Q: The target is dynein light chain roadblock.

Target sequence: MRDLPDNKAEVEETLKRIQSHKGVIGTMVVNAEGIPIRTTLDNSTTVQYAGLLHQLTMKARSTVRDIDPQNDLTFLRIRSKKHEIMVAPDKEYLLIVIQNPCE

Starting nanobody, with each chain numbered sequentially: QVQLQESGGGLVQAGGSLRLSCAASGRISSDTTMGWFRQAPGKEREFVAAVSVGSGSTYNADSVKGRFTISRDNAKNTVSLQMNSLKPEDTAVYYCAAFRINKITGEVFTYWGQGTQVTVSS

Predicted starting complex, target first:
């Protein structure tokens, strides 16, 4: 427990609350290096998604800043045939939610 | 507790190949995912590749897809990374990692090796 020691119970409560929403398949928290620190998904999915989505989000953040240096990425939504993935940067962490695309 | 030790790093010419190995001490359960991260000087550590110990499914970062292959040894306590068509931008310290999840709390525990240097000269 390295990145969230002071707020462990609060993070767990937040993840449980999000997971209870209609259509949510899973949630995870990823640190600045793309390393998952909390998840409701299985291990292999967690590691794969954390690495891939971190890299994509860093590129999206870079793109937003290149277009307007006074701007910053606040939310990334990826809708695909089977899923909608939402990435919300929060300080040095990424909150990632995977849900059904009709939600 | 899992301890990880990388080997196989070194200096190689661009276009060349290296094979990294990661030996794990202690028990590695089938619900563990093992993988490789790398860190170039002045940059953040980044995901390279991972393999699920149980299923054998593998995953690669886009930057190494088609060039790097992660595999698990039949001896079950070793994970390898075959690196082909190496480029100067692959120069980094490569870290082996193992990931376990507390299924009750959702906490992810990550174990790291000490790292092995890979240098690709042009």

All structures and outcomes here come from computer prediction, not from experiment.

Weaker or stronger, by prediction: the binder with Y59F/G106M?

A: Stronger, so this mutant becomes the parent. In CDR2, F59 touches the target's S44 and Q48 as tyrosine did. In CDR3, M106 keeps glycine's backbone hydrogen bond to the target's T39 and adds packing against E12, L15, K16, T39 and T40. That added burial plausibly outweighs the loss of the binder's E107 salt bridge and T110 contact, though neither edit is seen alone.

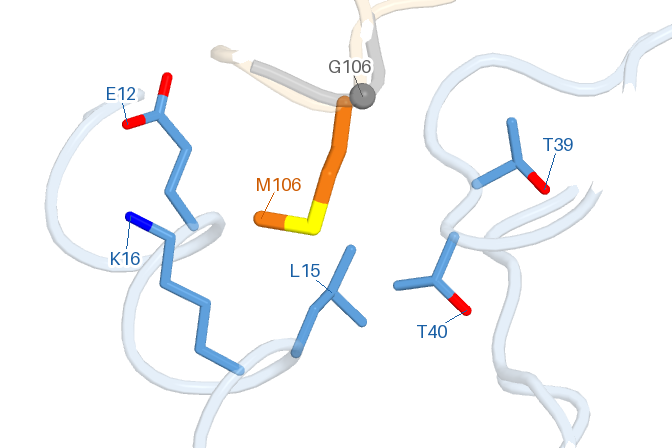
G106M beside the target's E12, L15, K16, T39 and T40, with the old residue gray, the new one orange and the target blue. These views use one predicted model apiece and draw its polar contacts as dashes; the description keeps to bonds found in a majority of the models.

Q: Would the binder be expected to bind better or worse after I101L/V108A?

A: Far worse. In CDR3, L101 keeps the target's T39 and N43 and adds D42. A108 retains the backbone bond to the target's I37 and packing on P36 and I37, but no longer reaches R38 or T39. The smaller side chain may leave a gap.

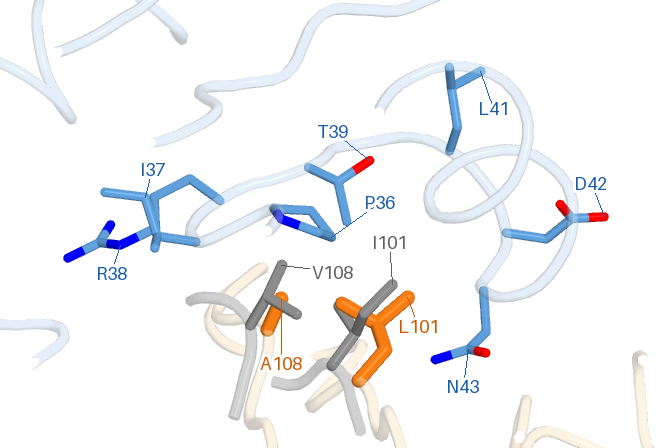
V108A and I101L with the target's P36 to T39 and L41 to N43.

Q: How does F59Y/F99Q change predicted binding?

A: It erodes it sharply. Restoring Y59 leaves that position's contacts unchanged. In CDR3, Q99 still touches the target's P36 and bonds to N43 through the backbone, but loses V47. A polar amide is probably a poor substitute for a ring against this nonpolar patch.

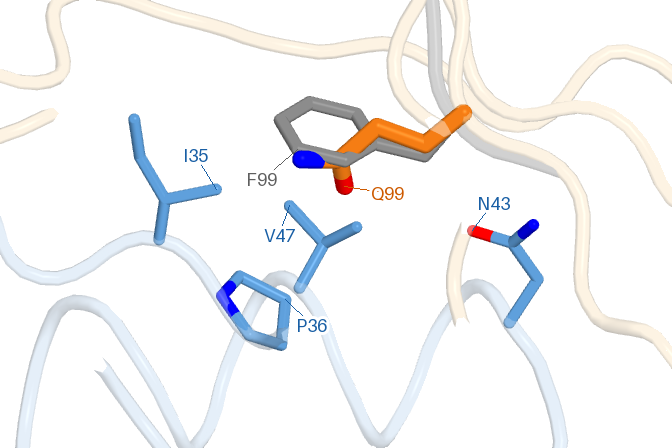
F99Q with the target's I35, P36, N43 and V47.

Q: Is the binder with F99N/I101F/K103R predicted to be weaker or stronger?

A: Much weaker, with no reliable placement on the target. These CDR3 edits remove the ring over the target's P36 and V47, add bulk beside T39 and N43, and replace a lysine that has no lasting contact. Losing the ring is a plausible cause, but the effects cannot be separated.

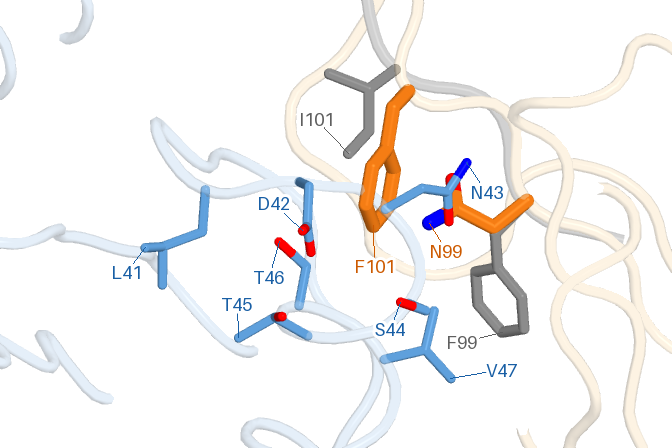
I101F and F99N laid onto the parent's pose, with the target's L41 to V47.

Q: Should we expect better or worse binding after F99L/I101V/T110S?

A: Worse, though the contacts hardly explain it. L99 and V101 keep the same target partners, and S110, also in CDR3, loses only a glancing touch on the target's I35 and P36. Smaller side chains may fill the same spaces less snugly.

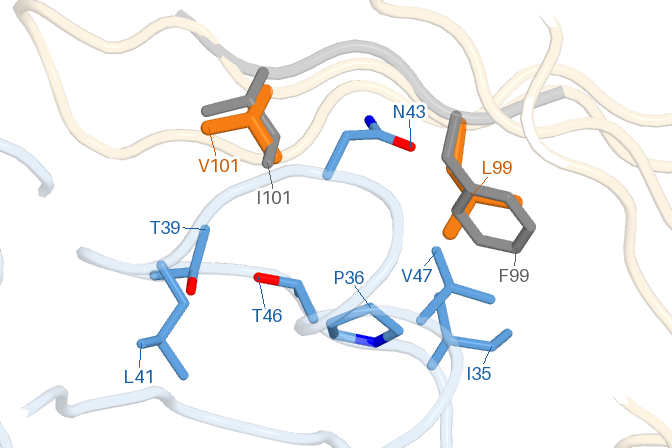
F99L and I101V with target residues including P36, T39, N43 and V47.

Q: Briefly, what is the predicted effect of D31E/I101R?

A: It weakens binding. In CDR1, D31 has a backbone hydrogen bond to the target's N43, which E31 only grazes. R101 keeps T39 and reaches L41, bonding to the target backbone at T40 and L41, but gives up packing on N43. The new bonds apparently do not make up for the looser hold on that asparagine.

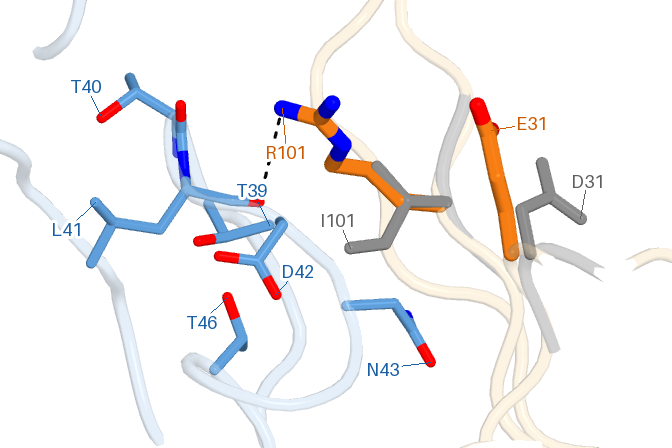
I101R and D31E with the target's T39 to N43 and T46.

Q: Weaker or stronger in the model: the binder with T33N/K103Y?

A: Far weaker, and the complex has no dependable pose. The parent's T33, in CDR1, hydrogen-bonds to the target's N43 and S44 backbone and rests against V47, while its K103 makes no steady contact. Asparagine may fit poorly where the compact threonine sits, although the tyrosine could contribute.

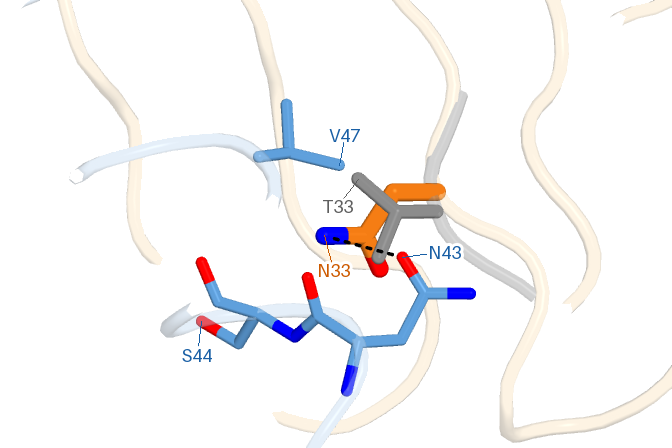
T33N with the target's N43, S44 and V47.

Q: Would predicted binding be better or worse after T33A/T105V?

A: Worse. A33 still touches the target's V47 but loses both hydrogen bonds. The binder's S30 and T32 gain backbone bonds to the target's N43, while F99 loses its own. In CDR3, V105 skims the target's E12 and R38 as threonine did. Alanine may be too small to fill its site.

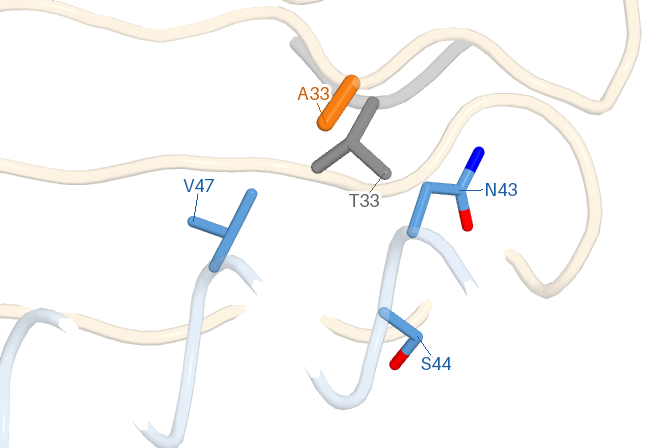
T33A with the target's N43, S44 and V47.

Q: How is R100Q/I104V expected to change binding?

A: It leaves binding about as is, so the parent stays. Both CDR3 positions lie at the fringe: Q100 brushes the target's N43 as arginine did, and V104 gains only a faint contact with E12.

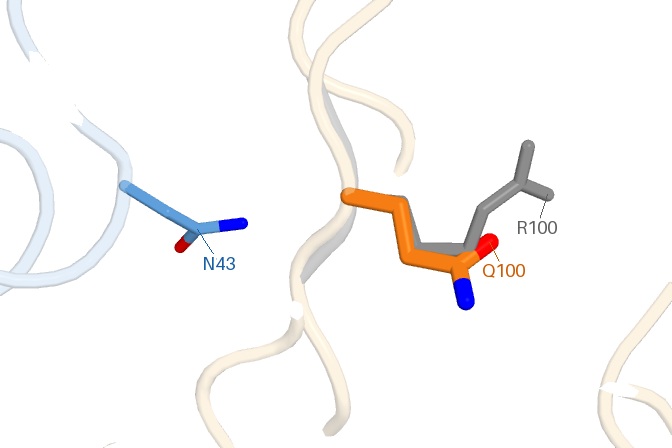
R100Q beside the target's N43.

Q: Does the binder with T33V/I101L come out weaker or stronger in the prediction?

A: Stronger, and it is the new parent. V33 trades threonine's hydrogen bonds for packing against the target's N43, S44 and V47. Valine has nearly the same shape, so fit seems to matter more here than the hydroxyl. L101 again adds the target's D42. The credit cannot be divided, but leucine's presence here points to V108A as the likelier problem in I101L/V108A.

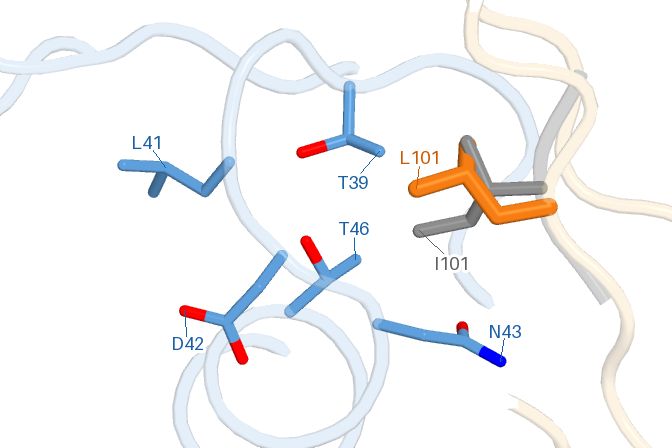
I101L with the target's T39, L41, D42, N43 and T46.

Q: Would the modelled binder bind better or worse after S30D/T110S?

A: Neither, it should be similar, and the parent is kept. CDR1 position 30 has no stable target contact as serine or aspartate. S110 still grazes the target's I35 and gives up only a faint touch on P36.

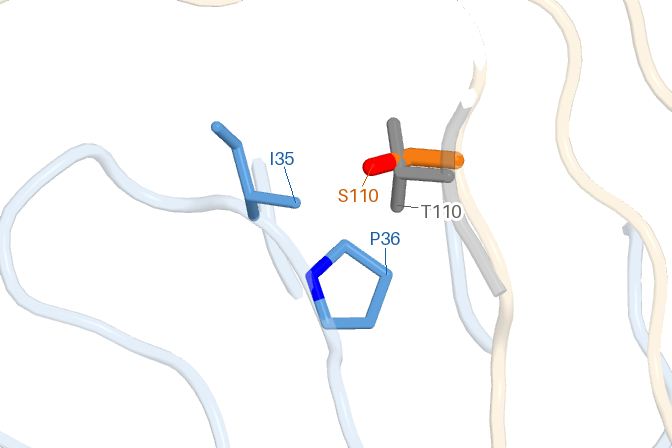
T110S with the target's I35 and P36.

Q: What does V108I/T110S do to computed binding?

A: It changes little, so neither edit is kept. I108 preserves the backbone bond to the target's I37 and packing on P36, I37 and T39, exchanging R38 for T46. S110 stays marginal, while the binder's F59 and F99 lose the target's V47 and P36, respectively. Position 108 seems to have room for a slightly larger branched side chain.

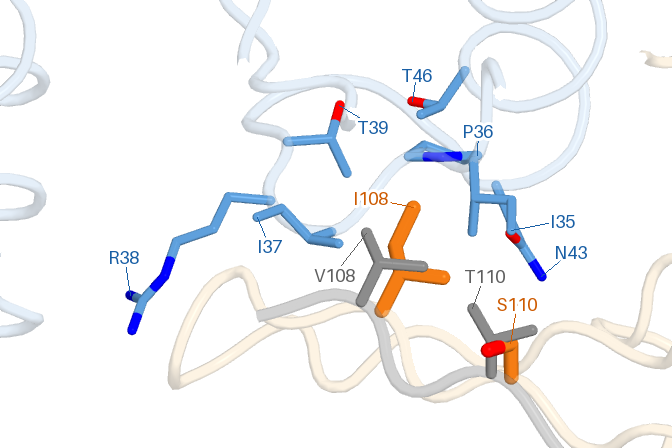
V108I and T110S with the target's I35 to T39, N43 and T46.

Q: Weaker or stronger, as predicted: the binder with F99W/V108S/T110I?

A: Much weaker, with no convincing docked structure. In the parent, F99 covers the target's I35, P36 and V47, V108 lies along P36 to T39, and T110 is peripheral. Tryptophan may crowd the first site and serine underfill the second, but no single edit can be blamed.

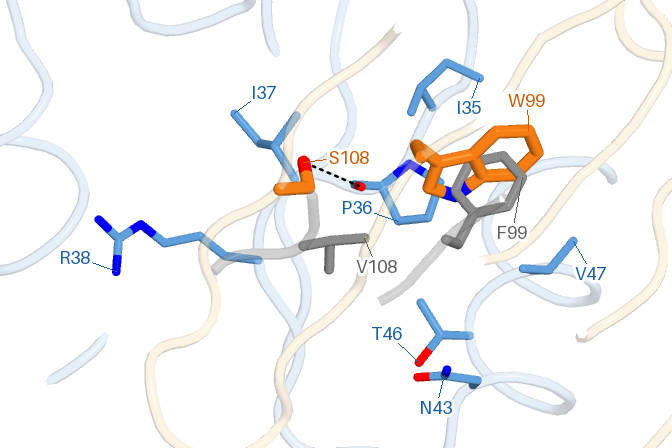
V108S and F99W with target residues including I35, P36, I37, R38 and V47.

Q: Is binding expected to be better or worse after S52K/F99Q?

A: Far worse, and the binder's position is uncertain. Glutamine again replaces the ring covering the target's I35, P36 and V47. In CDR2, S52 only skims the target's S44, and a long, charged lysine there could add to the difficulty.

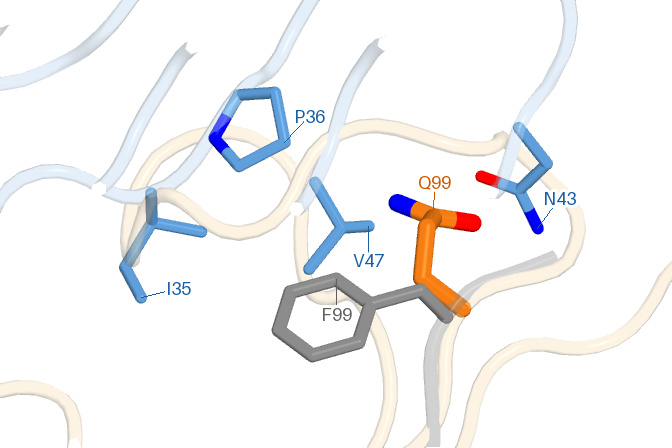
F99Q laid onto the parent's pose, with the target's I35, P36, N43 and V47.

Q: How does F99S/T110S alter binding in the model?

A: It erodes it severely, leaving no trustworthy pose. T110S has appeared in two mutants that matched the parent, so F99S is the likely cause. Serine is presumably too small and polar to cover the target's I35, P36 and V47.

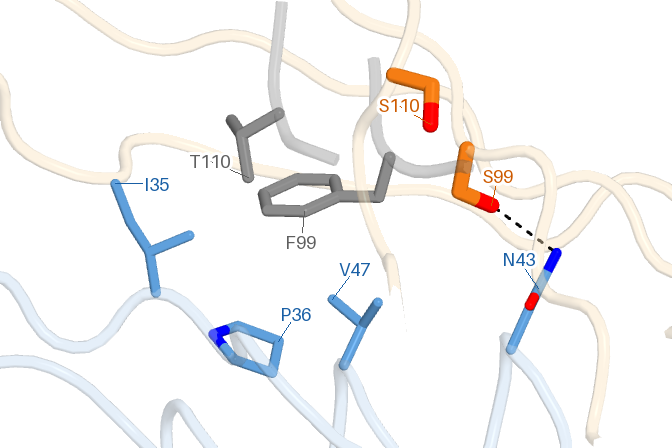
F99S and T110S with the target's I35, P36, N43 and V47.

Q: Is the binder with T105L/E107K/T110S predicted to be weaker or stronger?

A: Stronger, and all three edits are carried forward. Where T105 merely grazed the target, L105 has a backbone hydrogen bond to its R38. In CDR3, K107 still packs against the target's R38. It removes glutamate's unfavorable closeness to E12, but replaces a salt bridge to K8 with like charges close together, so charge offers no simple explanation. S110 remains peripheral, and the binder's framework F47 gains a backbone bond to the target's Q55. The added hydrogen bonds may account for the gain.

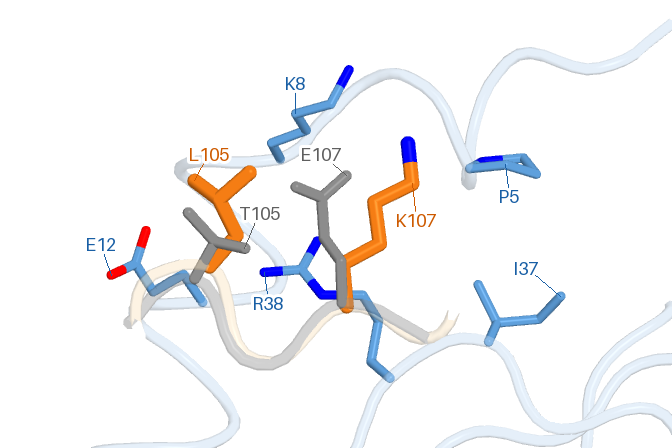
E107K and T105L with the target's P5, K8, E12, I37 and R38.

Q: Which design is best overall?

A: That last mutant, which carries T33V/Y59F/I101L/T105L/G106M/E107K/T110S. It has a confidently modelled interface and is predicted to bind far better than the starting nanobody.

Its sequence: QVQLQESGGGLVQAGGSLRLSCAASGRISSDTVMGWFRQAPGKEREFVAAVSVGSGSTFNADSVKGRFTISRDNAKNTVSLQMNSLKPEDTAVYYCAAFRLNKILMKVFSYWGQGTQVTVSS

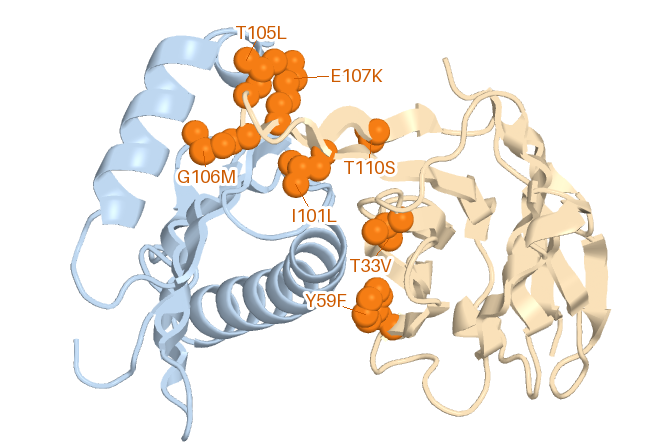
The final complex, with the target pale blue, the binder pale orange and side chains that differ from the start as orange spheres.

Q: What does this target want from a binder?

A: The predictions favor a CDR3 that pairs backbone to backbone with the target's I37 and T39, through binder positions 108 and 106, surrounded by well-fitted nonpolar side chains. That means valine or isoleucine at 108, methionine at 106 reaching the target's helix at E12, L15 and K16, and phenylalanine at 99 over its V47. Every mutant replacing that phenylalanine fares worse, although each carries other edits too.

Around the target's N43, the favored binder residues are D31, V33 and L101. Its F59 meets the target's Q48, and L105 and K107 lie by R38. The unedited framework completes the site, with F37 and W112 on the target's I35, R45 paired with E33, and F47 at G51 and Q55.

The predictions argue against small or polar replacements at binder positions 99 and 108 and, less firmly, against tryptophan at 99, alanine or asparagine at 33, and D31E combined with I101R. Conservative or peripheral edits at 30, 100, 104 and 110 appear tolerated. Overall, close packing and backbone hydrogen bonds seem to count for more than any one salt bridge.